The starting design is a nanobody directed at a domain of transferrin-binding protein B from Haemophilus, a surface protein that helps the bacterium take iron from its host. Every structure here is a computer model, and every effect on binding is a judgement drawn from those models, not a measurement.

Target sequence: MAGVIQYSGYAAHLYNTVPRNPGVDKVVPGKVDINVDFGTKKLAGKIVATDNYQFGADSVVNLSADVKGNKFEGSLNGTSTEGAFYGKDAAELTGYYVNPDKKYLGVYGASKQ

Starting nanobody: QVQLVESGGGLVQTGGSLRLSCAASGRTSSIVTTGWFRQAPGKEREFVSSILLKHGFTFYANSVKGRFTISRDNAKNTVYLQMNSLKAEDTAVYYCAALTNPGGLRTRPGSFDYWGQGTQVTVSS

Residues are numbered sequentially along each chain, not by an antibody scheme. The nanobody lies across a sheet of target strands, with the target's Tyr96 near the middle of the site. Val32 in CDR1, Leu52 and His55 in CDR2, and Arg106 in CDR3 all rest against this tyrosine, and His55 also hydrogen-bonds to it. Elsewhere in CDR2, Lys54 forms salt bridges with the target's Glu73 and Glu82, while Phe57 and Phe59 cover a patch around the target's Leu105. In CDR3, Asn101 hydrogen-bonds to the target's Thr94, and Pro102 lies over the target's Gly83 and Gly95. Each step mutates the baseline, meaning the best design so far, and is compared with it.

Carrying Arg106→Met in CDR3, the nanobody is probably a stronger binder than the baseline. The arginine lay against the target's Tyr96, whereas the methionine settles on the target's Leu105. Nearby, the binder's Pro102 gains a backbone-to-backbone hydrogen bond with Tyr96, and the binder's own Leu105 meets the target's Leu14. A flexible, uncharged side chain seems to suit this greasy surface and may help the whole loop seat itself. Met106 joins the baseline.

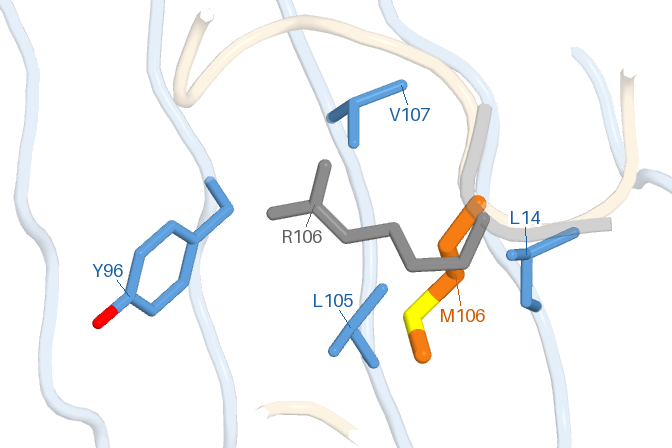
Arg106→Met beside the target's Leu14, Tyr96, Leu105 and Val107, with the old side chain in gray, the new one in orange and target residues in blue. These views use one predicted model apiece and draw its polar contacts as dashes; only those that persist from model to model count as bonds in the text.

Against the target, the Gly103→Ser variant is predicted to perform far worse than the baseline. This CDR3 glycine only grazes the target's Thr94, Gly95, Val107 and Tyr108, yet with serine the model cannot place the nanobody reliably. There may be no room for a side chain, or the loop may need a backbone bend that glycine makes most easily. Gly103 stays.

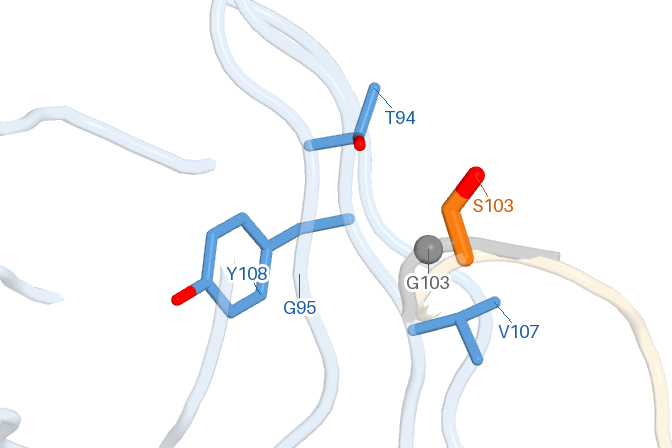
Gly103→Ser with the target's Thr94, Gly95, Val107 and Tyr108.

The computed outcome of Met106→Glu for engagement of the target is a large loss. The methionine's contact with the target's Leu105 gives way to no dependable binding arrangement at all. A carboxylate is costly to strip of water, and a leucine offers nothing in return. Of the residues tried here, the uncharged one does best, which suggests a nonpolar site. Met106 is kept.

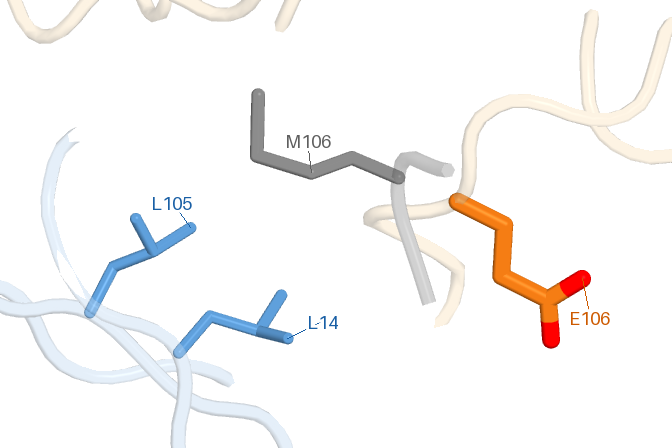
Met106→Glu next to the target's Leu14 and Leu105.

With Gly104→Phe, the nanobody is probably a much weaker binder. This CDR3 glycine just brushes the target's Val107, and the phenylalanine variant finds no convincing position on the target. So slight a contact does not explain the result, though the loop's shape may depend on glycine here too. The mutation is dropped.

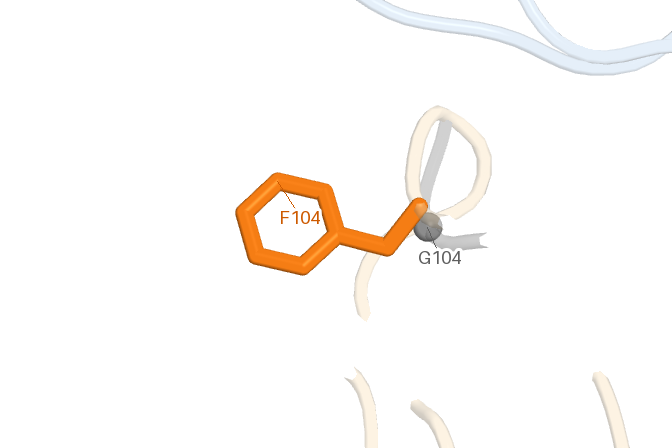
Gly104→Phe, with no target residue near enough to be drawn.

The Thr107→Ile variant is expected to outperform the baseline. The threonine, also in CDR3, had no consistent contact with the target, and the isoleucine only skims the target's Asp25, so contacts say little about the gain. Both residues branch close to the backbone, and the mutation may preserve the loop's shape while adding nonpolar surface. Ile107 is carried forward.

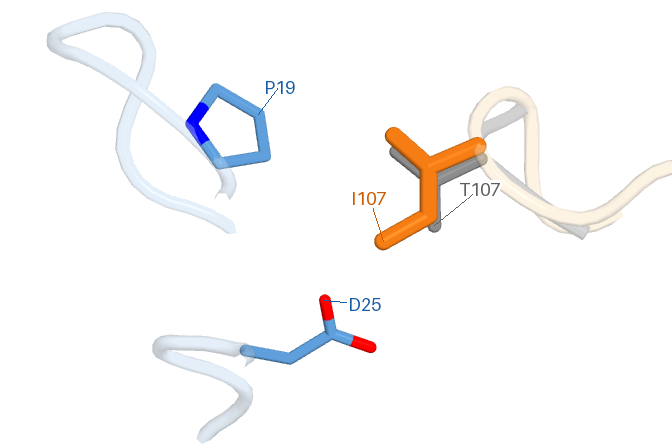
Thr107→Ile near the target's Pro19 and Asp25.

For Pro102→Thr, the predicted result is a steep loss. The threonine keeps the proline's contacts with the target's Gly83 and Gly95 and its backbone hydrogen bond to Tyr96. It even adds packing on Tyr96 and hydrogen bonds to the target's Thr94, including its backbone. However, the nanobody shifts, and its Leu52 comes away from the target's Leu105. Proline's rigid ring may be what holds CDR3 in a good fit, and extra hydrogen bonds need not make up for that. Pro102 remains.

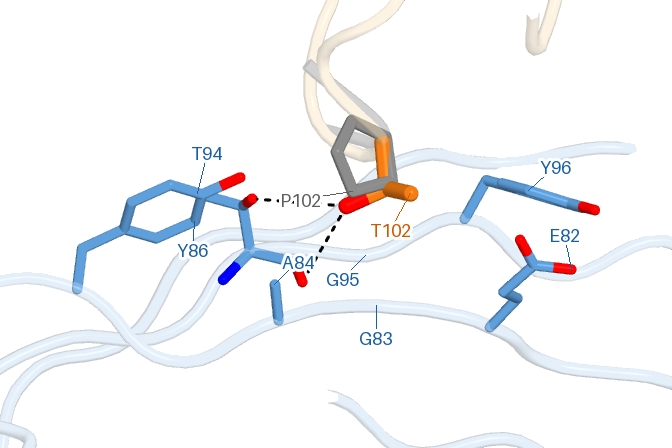
Pro102→Thr among target residues including Gly83, Thr94, Gly95 and Tyr96.

Carrying Pro102→Lys, the nanobody probably binds far more weakly than the baseline. Where proline lay snugly over the target's glycines, lysine leaves the model unable to settle on a complex, even with the target's Glu82 nearby as a possible partner. Both replacements suggest that this flat spot prefers a compact, rigid residue. The baseline is unchanged.

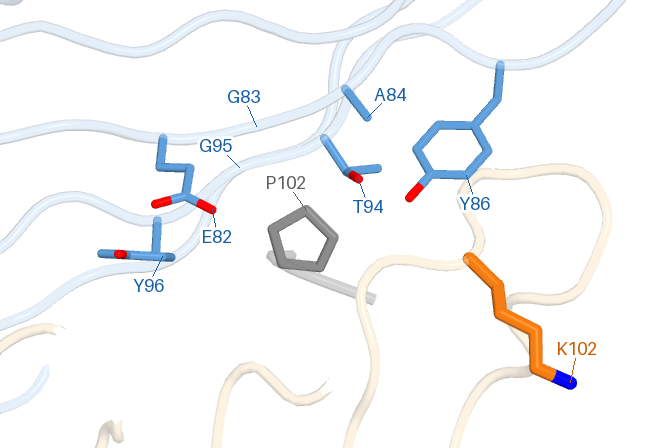
Pro102→Lys overlaid on the baseline's pose, with target residues including Glu82, Gly83, Gly95 and Tyr96.

In CDR2, the Lys54→Ile variant is computed to do much worse. Isoleucine cannot make the lysine's salt bridges with the target's Glu73 and Glu82, and no reliable placement emerges. A hydrocarbon side chain is presumably a poor neighbor for these acids. Lys54 stays.

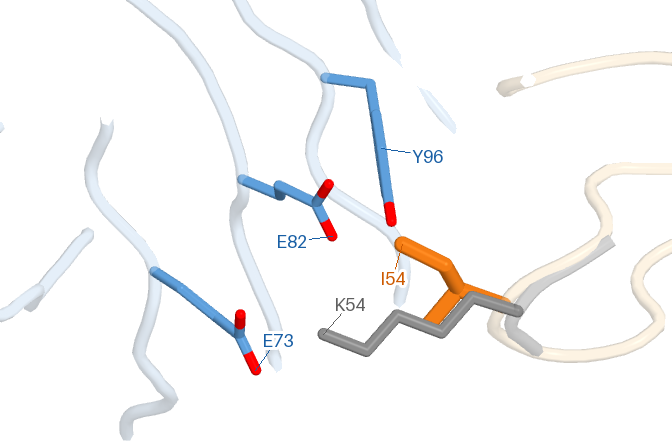
Lys54→Ile set onto the baseline's pose, beside the target's Glu73, Glu82 and Tyr96.

The modelled effect of Lys54→Tyr is a large loss as well. Tyrosine has reach and a hydroxyl that could hydrogen-bond to a glutamate, but the variant has no trustworthy docked position. Neutral polarity apparently cannot stand in for the salt bridges, and the mutation is discarded.

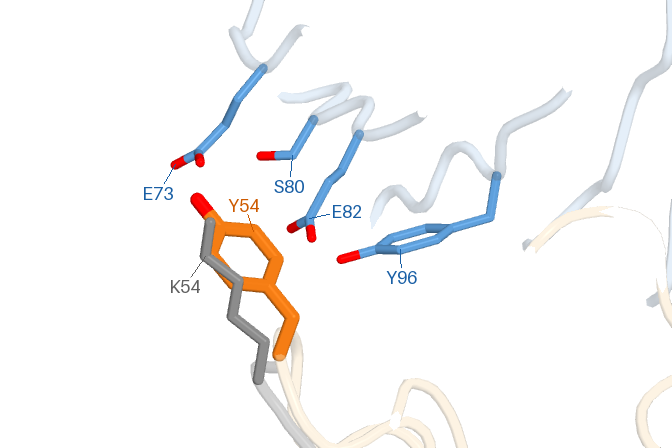
Lys54→Tyr placed on the baseline's pose, with the target's Glu73, Ser80, Glu82 and Tyr96.

With Phe57→Gly, the nanobody is probably a far weaker binder. In the baseline, this CDR2 ring nestles among the target's Asn16, Val98, Pro100, Lys103, Tyr104 and Leu105. Glycine removes the side chain and loosens the backbone, and the model loses any clear view of the complex. The ring likely acts as an anchor, and it is retained.

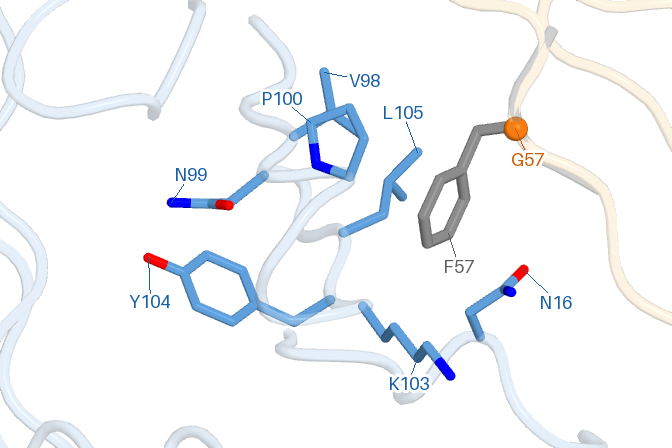
Phe57→Gly overlaid on the baseline's pose, with target residues including Asn16, Val98, Pro100, Lys103, Tyr104 and Leu105.

Against the target, the Lys54→Leu variant is predicted to fall well short of the baseline. The salt bridges to the target's Glu73 and Glu82 are again gone, and the placement is again uncertain. Leucine branches farther from the backbone than isoleucine, so their shared result points to the missing charge more than to shape. Lysine is kept.

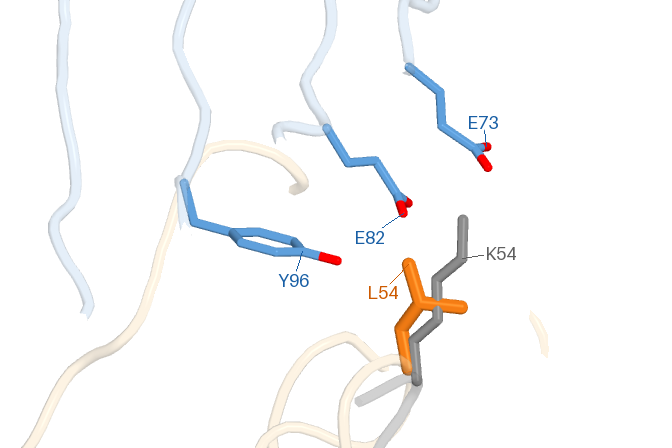
Lys54→Leu set onto the baseline's pose, near the target's Glu73, Glu82 and Tyr96.

The predicted outcome of Leu52→Phe is a loss, though a less severe one. The leucine, in CDR2, touches the target's Tyr96, Val98 and Leu105, while the phenylalanine holds on to Tyr96 alone. This ring appears to fit the surface less fully, despite being larger. Leu52 stays.

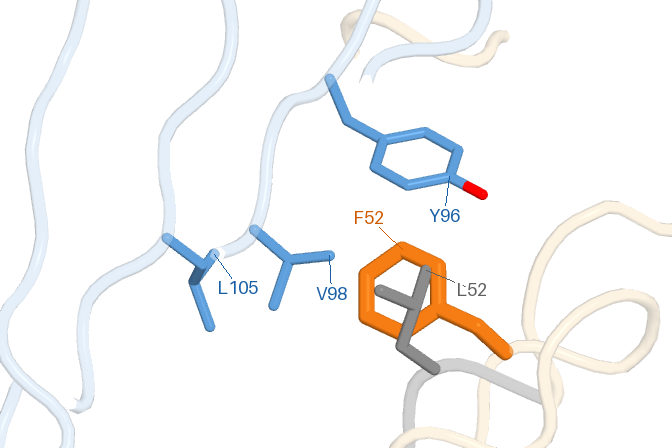
Leu52→Phe against the target's Tyr96, Val98 and Leu105.

Carrying Lys54→Asp, the nanobody is expected to bind much more weakly. A short acid now faces the target's Glu73 and Glu82, which should turn attraction into repulsion, and the model finds no credible complex. Nonpolar, aromatic and acidic replacements all fare badly, consistent with a need for positive charge. Lys54 remains.

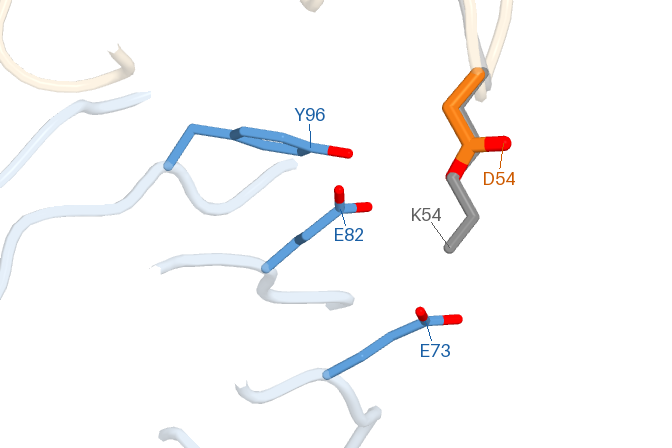
Lys54→Asp placed on the baseline's pose, with the target's Glu73, Glu82 and Tyr96.

The Leu52→Tyr variant is computed to perform about on par with the baseline. Tyrosine keeps the contacts with the target's Tyr96 and Leu105 but gives up Val98, and the binder's Phe57 parts from the target's Asn16. An aromatic ring can therefore be tolerated here. Staying against Leu105 may be what separates tyrosine from phenylalanine, although that is uncertain. With no gain, the baseline keeps leucine.

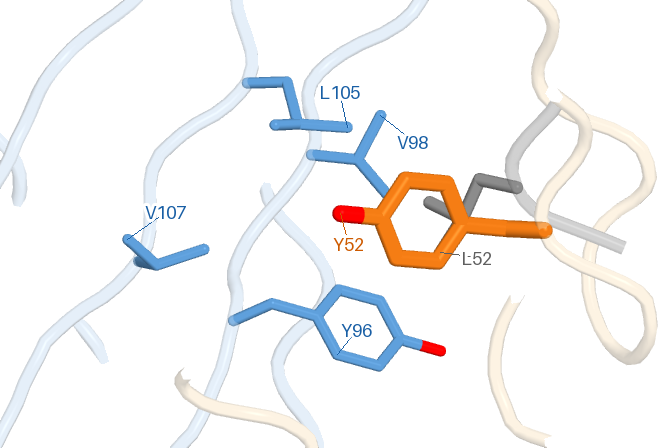
Leu52→Tyr with the target's Tyr96, Val98, Leu105 and Val107.

For Phe59→Leu, the modelled result is an improvement. The CDR2 phenylalanine lay on the target's Leu14, Tyr15, Asn16 and Leu105. Leucine keeps only Leu105 of these and picks up Val24, in a target loop. The binder's Tyr60 gains a backbone-to-backbone hydrogen bond with Val24, and its Pro102 now presses on the target's Tyr96. The binder's Leu52 leaves the target's Leu105, so that contact is evidently dispensable. The smaller side chain plausibly lets the target loop draw close enough for the backbones to pair. Leu59 enters the baseline.

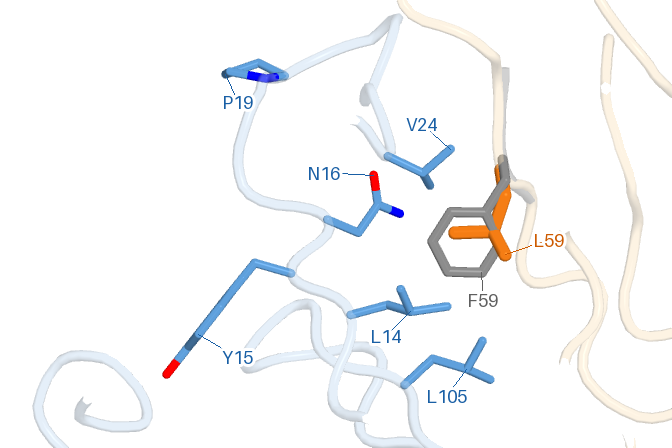
Phe59→Leu among the target's Leu14, Tyr15, Asn16, Pro19, Val24 and Leu105.

With Ile107→Pro, the nanobody is probably a much weaker binder. In the current baseline, the isoleucine sits against the target's Leu14 and Val24, whereas proline makes only a glancing contact with Val24. The binder's Leu105 gains a contact with the target's Tyr96, but hydrogen bonds are lost from the binder's Thr58, Asn101 and Pro102 to the target's Asn16, Thr94 and Tyr96, respectively. Proline probably bends CDR3 out of shape as well as giving up nonpolar contact. Ile107 is retained.

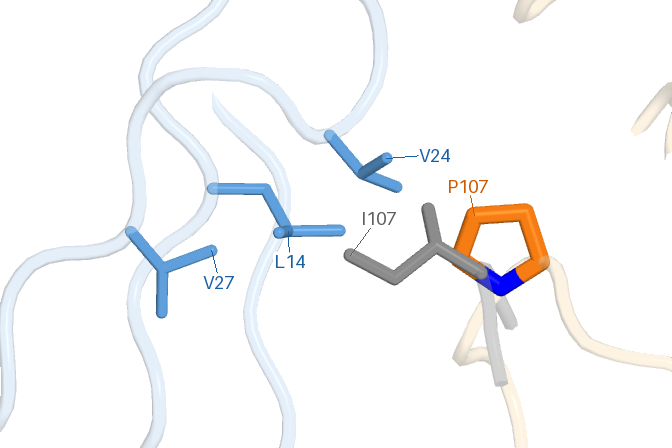
Ile107→Pro near the target's Leu14, Val24 and Val27.

The best design overall combines Phe59→Leu, Arg106→Met and Thr107→Ile. It is predicted to bind far better than the starting nanobody, although confidence in its modelled interface is only moderate.

Final nanobody: QVQLVESGGGLVQTGGSLRLSCAASGRTSSIVTTGWFRQAPGKEREFVSSILLKHGFTLYANSVKGRFTISRDNAKNTVYLQMNSLKAEDTAVYYCAALTNPGGLMIRPGSFDYWGQGTQVTVSS

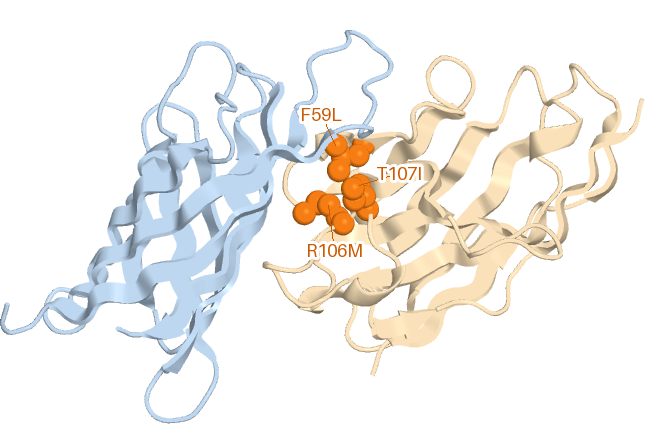
The whole final complex, with the target in pale blue, the binder in pale orange and the side chains that differ from the start as orange spheres.

For this target, the predictions favor a largely nonpolar interface with a positive charge at binder position 54, where lysine meets the target's Glu73 and Glu82. They favor the ring of Phe57 beside the target's Val98 and Leu105, and leucine or tyrosine at 52 against the target's Tyr96. Flexible or branched nonpolar side chains do best at 59, 106 and 107, covering the target's Leu14, Val24, Tyr96 and Leu105. The binder's His55, Asn101 and Tyr60 add hydrogen bonds in the final model, but were never varied.

In CDR3, the predictions favor keeping Pro102, Gly103 and Gly104, probably for the shape they give the loop. They argue against a neutral or acidic residue at 54, a charge at 106, phenylalanine at 52, stripping the ring from 57, and proline at 107.